The binder covers a broad surface of COMM domain-containing protein 4 from Aphidomorpha, running across helices, loops and strands where hydrophobic patches lie among charged side chains. It is a 63-residue minibinder with two helices.

Target sequence, possibly one domain of the protein: MKFKFCGGGDCPEWLLVQINALSRMTSIKMKLLAQCTVNSLLGEPFNFEKAKELMADAKLDVENCKACVAAITYILKNAACHAVSQNYLSNELQQIGLPREHASALCRVYLDNLSQITKVLKNESLQIGRLNDVDISKGNCGEYLIKLNYNNTSKIMEENQFTLTKEQIQLLIAEFNDVSNQMNELAQECKE

Starting binder: SLEDFSKEQLKILYELIHEQVLKLLELIAENDISDEEFEKIIEIINKADEVMRKISEVYYRKN

This is the structural model for those sequences.
Amino acid sequence: MKFKFCGGGDCPEWLLVQINALSRMTSIKMKLLAQCTVNSLLGEPFNFEKAKELMADAKLDVENCKACVAAITYILKNAACHAVSQNYLSNELQQIGLPREHASALCRVYLDNLSQITKVLKNESLQIGRLNDVDISKGNCGEYLIKLNYNNTSKIMEENQFTLTKEQIQLLIAEFNDVSNQMNELAQECKE
Amino acid sequence: SLEDFSKEQLKILYELIHEQVLKLLELIAENDISDEEFEKIIEIINKADEVMRKISEVYYRKN
Repeated sequence: MKFKFCGGGDCPEWLLVQINALSRMTSIKMKLLAQCTVNSLLGEPFNFEKAKELMADAKLDVENCKACVAAITYILKNAACHAVSQNYLSNELQQIGLPREHASALCRVYLDNLSQITKVLKNESLQIGRLNDVDISKGNCGEYLIKLNYNNTSKIMEENQFTLTKEQIQLLIAEFNDVSNQMNELAQECKE
Repeated sequence: SLEDFSKEQLKILYELIHEQVLKLLELIAENDISDEEFEKIIEIINKADEVMRKISEVYYRKN
């Protein structure tokens, strides 16, 4: 089943698991958790004390609060990135199993904060489809050949190729240095 | 400079970063991470969002 808030793709399995956990909170407590999540996305430190209090009141495992925050982050960022309307988002959340009251509450947080979330993401219109695969190889002259396989908005699979020069790759590395290093370290630590 | 990239290249770079952010969210959801690891991942996501914002600014300035 394809969803607009997933970029026209299937809902990830890990998200479906967390929809069940969110459904066990009251819609009001989930809305408060969603607001904590938005504040963190906007640059504020995450309020662990508040989040754990909300999870404890719902008799949910306190250690699950991070997964619930990740689910809310996914929903809000992807919906904004793909310019999903409040009505479409509410309908799609219900289709993946979120109760109507919860979907409405989350969509209220989405609508109330959309302008700020959009400023952080800057222009959802850059999303053109769902990326299926990326292949990066080195060319004969030290350039990098990047192949993308993606579904366009008409669900037709496309392959595009382009090259980056060594200088362009170095610019990317300069912009991503902290992100790339932290991603690699965290992936090894949190792994298996 | 990001100004050296074409609009098509900027679009692709934006998509690649966005996909990595989604993988970080999956990492959080599928693993039992510490509060400190969670804060570090959120910081990485926020830095990734800043890079995506810079890419978008250049993209729309180019035409």

All structures and binding changes here are computed, and none is confirmed by measurement. Each mutant is made from the baseline, the best design so far. Substituted residues belong to the binder, and the partners they touch belong to the target.

## Mutant 1

In the first helix, Ile12 packs against Leu148 and Phe162, Leu16 meets Val134, and His18 touches Cys81 and hydrogen-bonds to Asn78. How should I12V, L16I and H18L together rank against the baseline?

Prediction: below it. The mutant has no reliable modelled pose, so contacts cannot explain the loss.

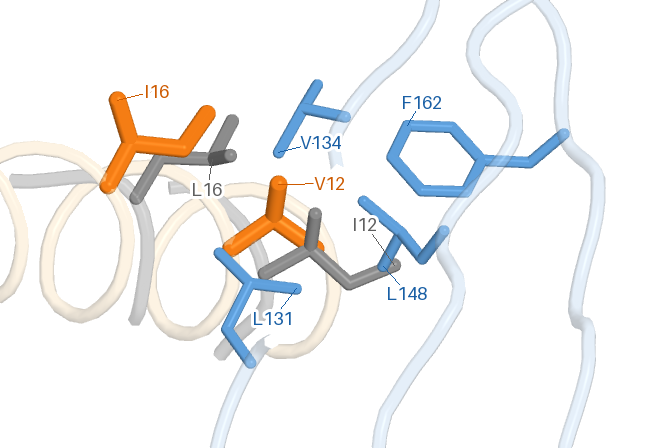
I12V and L16I near target Val134, Leu148 and Phe162, with old side chains gray, new ones orange and target residues blue. Each close-up shows one of several predicted models, with close polar atoms joined by dashes; the description keeps to bonds found in a majority of the models.

## Mutant 2

Phe5, in the opening loop, rests on Leu164, Gln168 and Leu171. In the second helix, Ala48 grazes Val179 and Arg53 lies against Lys122. What is the verdict on F5Q, A48I and R53F?

Prediction: detrimental. No dependable pose emerges. Polar glutamine may suit the target's leucines less than an aromatic ring does.

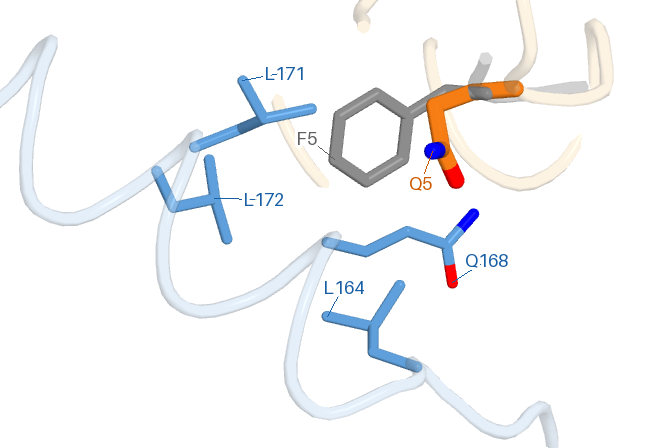
F5Q, overlaid on the baseline pose, near target Leu164, Gln168 and Leu171.

## Mutant 3

Glu15 skims the loop from Leu126 to Gly129, His18 bonds to Asn78, and Ser56 touches Lys122. Which way do E15M, H18L and S56R shift affinity?

Prediction: downward. The pose is uncertain. Arg56 might repel the target's Lys122, but nothing isolates that effect.

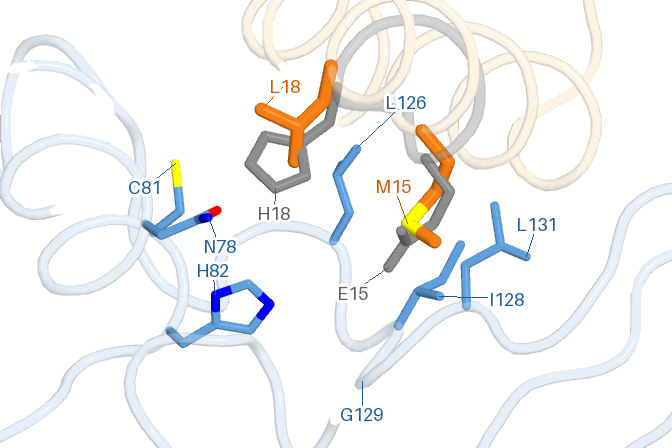
E15M and H18L near target Asn78, Cys81 and Ile128.

## Mutant 4

Leu16 contacts Val134, Ile28 packs against Lys66 and Ala70, and Arg53 meets Lys122. Where does the mutant with L16D, I28E and R53H rank?

Prediction: far below the baseline. No credible pose is found. Two hydrophobic contacts receive acids, which are probably costly to withdraw from water.

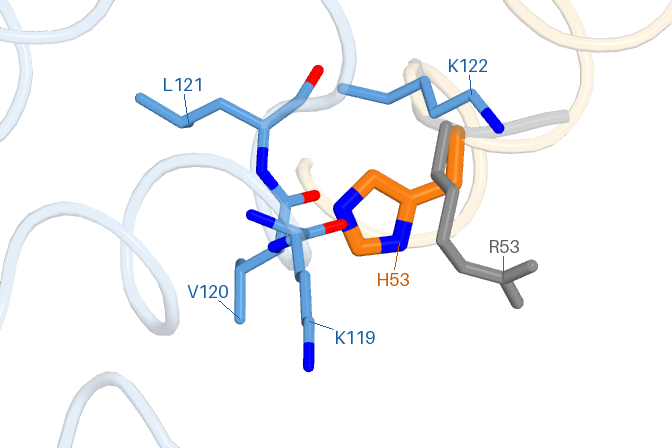
R53H, overlaid on the baseline pose, near target Val120 and Lys122.

## Mutant 5

Phe5 covers Leu164 and Leu171, and Glu15 brushes Ile128. Phe38, in the second helix, nestles among Phe46, Phe48, Lys66 and Val69. What is the verdict on F5G, E15F and F38Y?

Prediction: detrimental. The placement is unreliable. Glycine removes a packing side chain, and tyrosine's hydroxyl may fit poorly in the largely hydrophobic pocket.

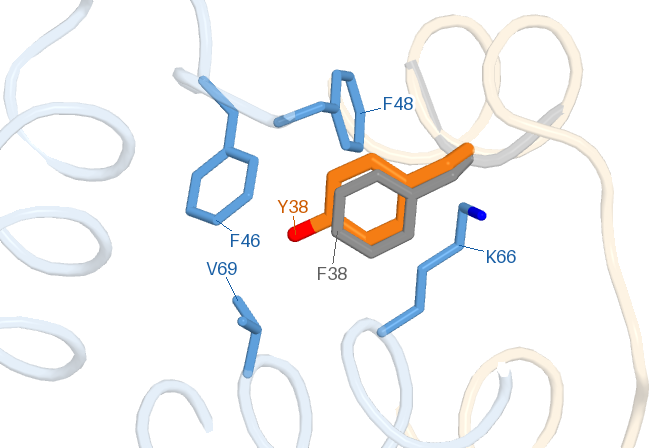
F38Y among target Phe46, Phe48, Lys66 and Val69.

## Mutant 6

Ile12 touches Leu148 and Phe162. In the second helix, Ile44 packs against Val179 and Gln182, while Asn46 hardly reaches Ser40, Leu41 and Gly43. Which way do I12V, I44T and N46Q move affinity?

Prediction: upward, and this mutant becomes the baseline. Val12 keeps both partners. Thr44 touches Val179 and Met183 and hydrogen-bonds to Gln182. Gln46 bonds to Ser40 and to the backbones of Ser40 and Glu44, plausibly because it reaches farther than asparagine. The new hydrogen bonds may explain the gain, though the three substitutions share the credit.

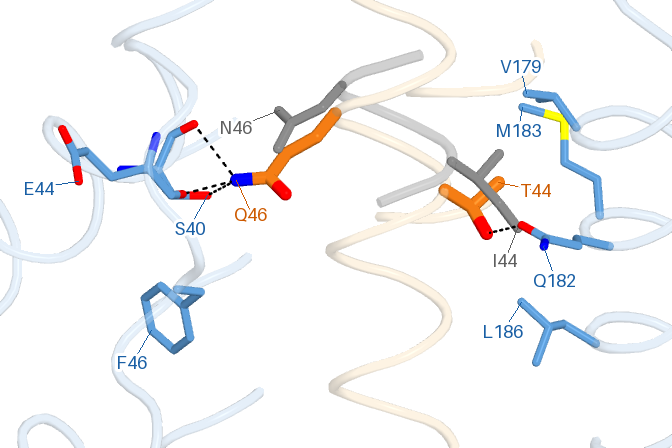
I44T and N46Q near target Ser40, Glu44, Val179 and Gln182.

## Mutant 7

Leu25, in the first helix, sits among Trp14, Ala70, Thr73 and Tyr74. Glu26 also touches Trp14, and Arg53 now packs against Val120 and Lys122 and bonds to the Val120 backbone. How do L25F, E26Q and R53I rank?

Prediction: far below the baseline. No convincing pose results. Phenylalanine may crowd leucine's pocket, and isoleucine's side chain cannot make arginine's hydrogen bond.

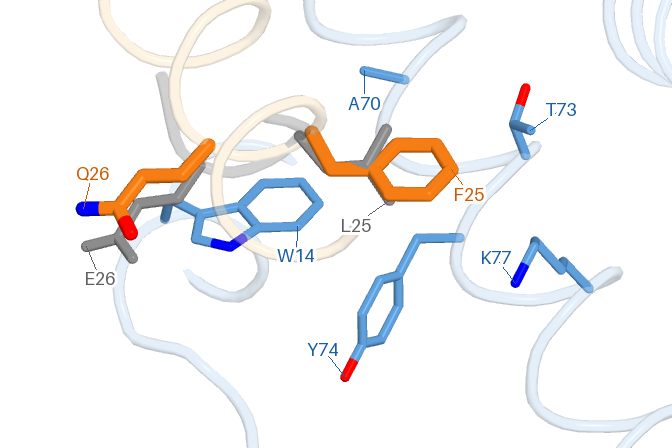
L25F and E26Q near target Trp14, Ala70, Thr73 and Tyr74.

## Mutant 8

Leu13 packs against Leu172, and Leu25 fills the pocket beside Trp14. Ile33, in the connecting loop, touches Lys66 and bonds to it through its own backbone. What is the verdict on L13M, L25K and I33Q?

Prediction: strongly detrimental. The pose is unresolved. Lys25 would bring charge into a mostly nonpolar pocket, a plausible cause.

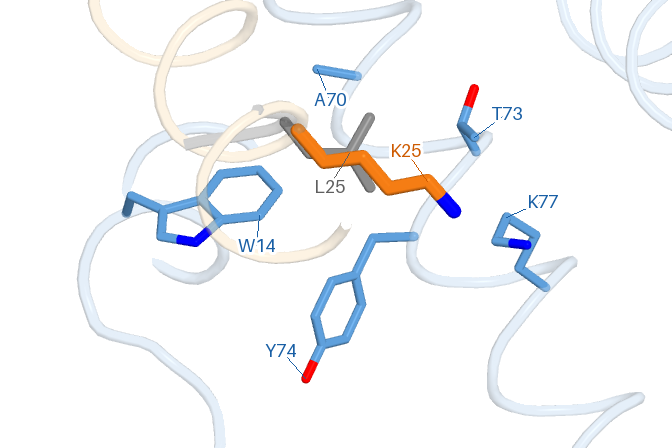
L25K, overlaid on the baseline pose, near target Trp14, Tyr74 and Lys77.

## Mutant 9

In the first helix, Leu22 leans on Tyr74, and Leu27 touches Leu186 and Cys190. Which way do L22N and L27A shift affinity?

Prediction: upward, giving a new baseline. Asn22 keeps the Tyr74 contact and adds a hydrogen bond to Asn78, while Ala27 has no lasting partner. An amide probably suits this partly polar site, and the packing lost at binder position 27 appears affordable.

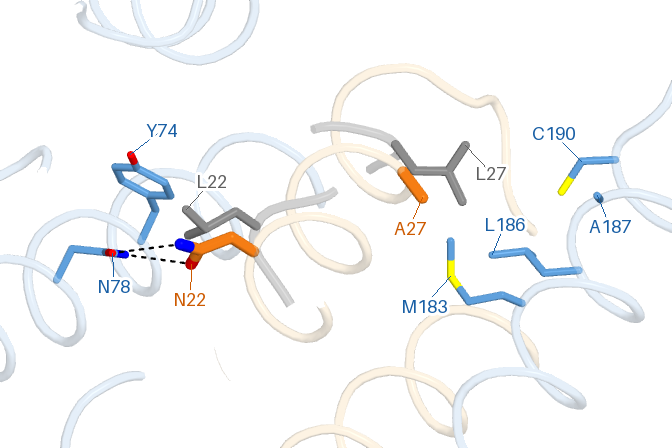
L22N and L27A near target Tyr74, Asn78, Leu186 and Cys190.

## Mutant 10

Ile28 contacts Lys66 and Ala70, the loop residue Asp32 lies near the like-charged Glu63, and Glu39 touches Phe48. Where do I28F, D32P and E39L rank?

Prediction: probably below the baseline. Phe28 keeps only Ala70, Pro32 just grazes Glu63, and Leu39 packs against Phe46 and Phe48. Lost Lys66 packing or a constrained loop may outweigh the relief of charge repulsion.

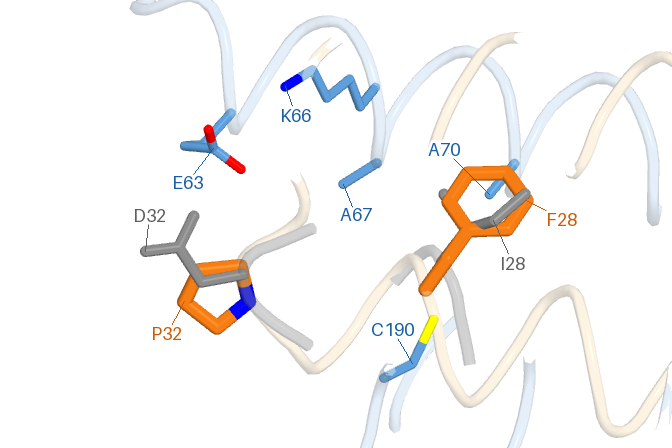
I28F and D32P near target Glu63, Lys66 and Ala70.

## Mutant 11

Phe5 rests on Gln168 and Leu171, Asn22 touches Tyr74 and bonds to Asn78, and Ala29 tucks against Trp14 and Ala67. What is the verdict on F5I, N22Y and A29M?

Prediction: strongly detrimental. No trustworthy pose appears. The larger side chains at binder positions 22 and 29 may lack room.

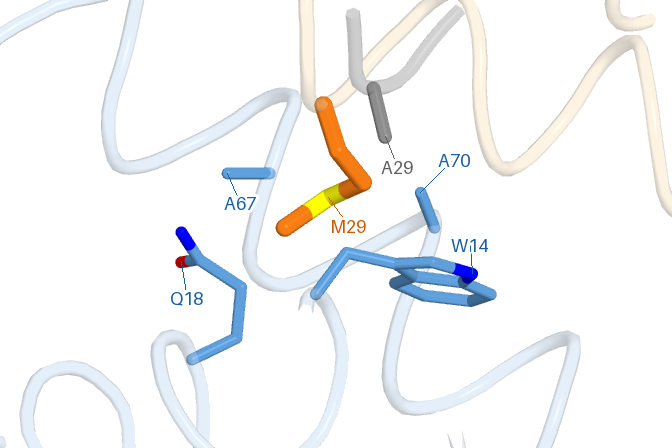
A29M near target Trp14, Gln18 and Ala67.

## Mutant 12

Ala29 sits against Trp14 and Ala67 near the end of the first helix, and Glu39 touches Phe48. Which way do A29L and E39R move affinity?

Prediction: sharply downward. Leu29 keeps both partners and adds Gln18, but binder Glu30 loses Trp14 and Arg39 scarcely meets Phe48. As with methionine, bulk at position 29 may hinder close approach, although Arg39 could also be responsible.

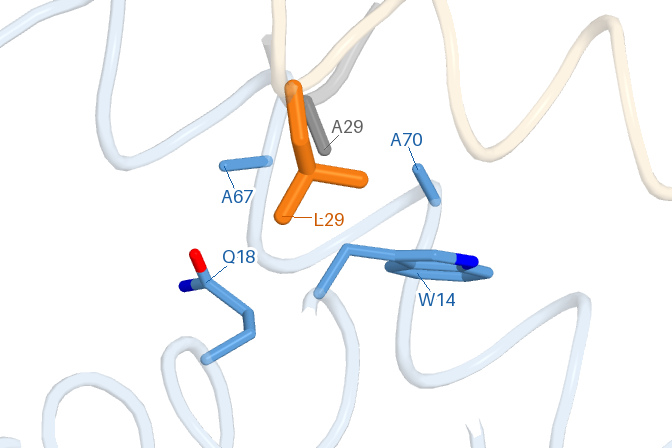
A29L near target Trp14, Gln18 and Ala67.

## Mutant 13

Glu19, in the first helix, packs against Leu131, and Phe38 occupies the pocket lined by Phe46, Phe48, Lys66 and Val69. How do E19Q and F38K rank?

Prediction: far below the baseline. The mutant cannot be placed with confidence. Lysine likely forfeits aromatic packing while bringing positive charge beside the target's Lys66.

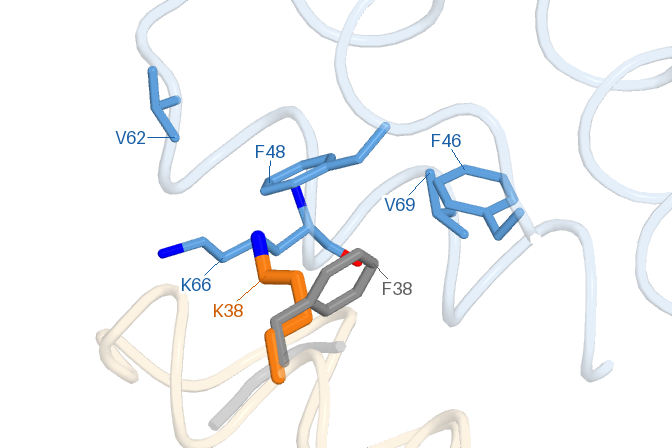
F38K, overlaid on the baseline pose, near target Phe46, Phe48 and Lys66.

## Mutant 14

His18 bonds to Asn78 and touches Cys81, Gln20 barely reaches Met183, and Ile33 touches Cys190 while its backbone bonds to Lys66. What is the verdict on H18L, Q20F and I33V?

Prediction: beneficial, so this becomes the baseline. Leu18 packs against Lys77 and Cys81, Phe20 covers Val179 and Gln182, and Val33 keeps the backbone bond. Added hydrophobic packing is the likely reason. H18L also appears in two losing mutants, so a group's result need not describe each member.

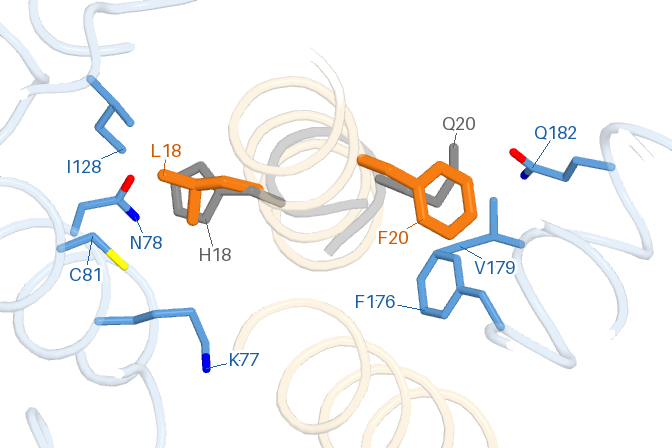
H18L and Q20F near target Lys77, Cys81, Val179 and Gln182.

## Mutant 15

Glu15 now touches Ile128 and hydrogen-bonds to Tyr150 and the Gly129 backbone. Leu16 meets Val134, and Ile42 skims Ser40 and Phe46. Which way do E15M, L16I and I42M shift affinity?

Prediction: little change either way, and the baseline stays. Met15 keeps Ile128 but loses the bonds, Ile16 only brushes Leu131, and Met42 packs against Phe46. Gains and losses may cancel.

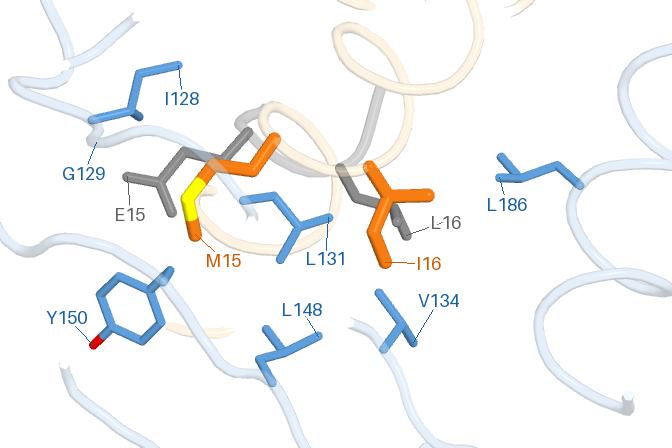
E15M and L16I near target Ile128, Leu131, Val134 and Tyr150.

## Mutant 16

Glu15 bonds to Gly129 and Tyr150, Phe20 covers Val179 and Gln182, and Asn22 bonds to Asn78. Where do E15M, F20Q and N22L rank?

Prediction: far below the baseline. Met15 packs against Ile128 and Tyr150, Gln20 touches only Met183, and Leu22 meets Tyr74 and Asn78 without a hydrogen bond. Since E15M also occurs in a neutral mutant, losing the binder's Phe20 ring and Asn22 amide probably matters more.

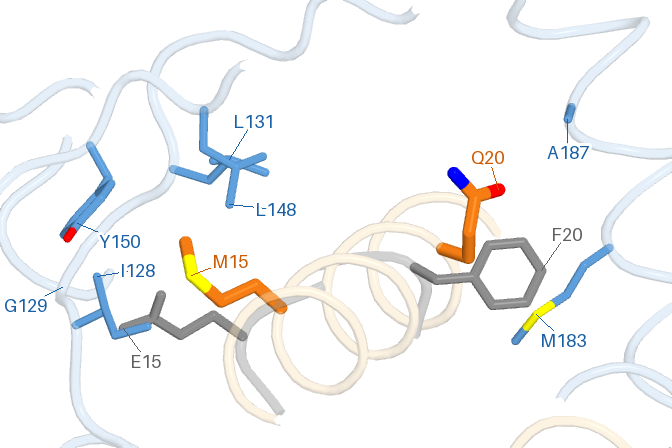
E15M and F20Q near target Ile128, Tyr150 and Met183.

## What the target favors

The best design is mutant 14, predicted to bind far better than the start. It carries I12V, H18L, Q20F, L22N, L27A, I33V, I44T and N46Q.

Final binder: SLEDFSKEQLKVLYELILEFVNKLLEAIAENDVSDEEFEKIIETIQKADEVMRKISEVYYRKN

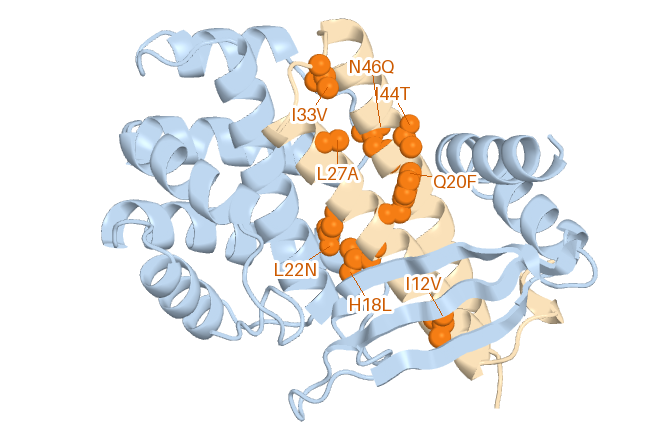
The final complex, with the target pale blue, the binder pale orange and the side chains that differ from the start as orange spheres.

The predictions favor well-fitted hydrophobic anchors on the binder: Leu25 between target Trp14 and Tyr74, Phe38 against target Phe46 and Phe48, Phe5 on target Leu171, and Phe20 over target Val179. Aliphatic side chains appear to suit binder positions 12, 16, 18 and 28, and small alanine suits position 29.

They also favor polar groups within reach of a partner: binder Asn22 for target Asn78, and binder Gln46 for target Ser40 and the Glu44 backbone. The final model adds salt bridges from binder Asp35 to target Lys52 and Lys66, and from binder Asp49 to target Lys77.

They argue against charge at binder positions 16, 25, 28 and 38, extra bulk at 25 and 29, and giving up Phe5 or Arg53. Because every mutant combines substitutions, each of these preferences remains an inference.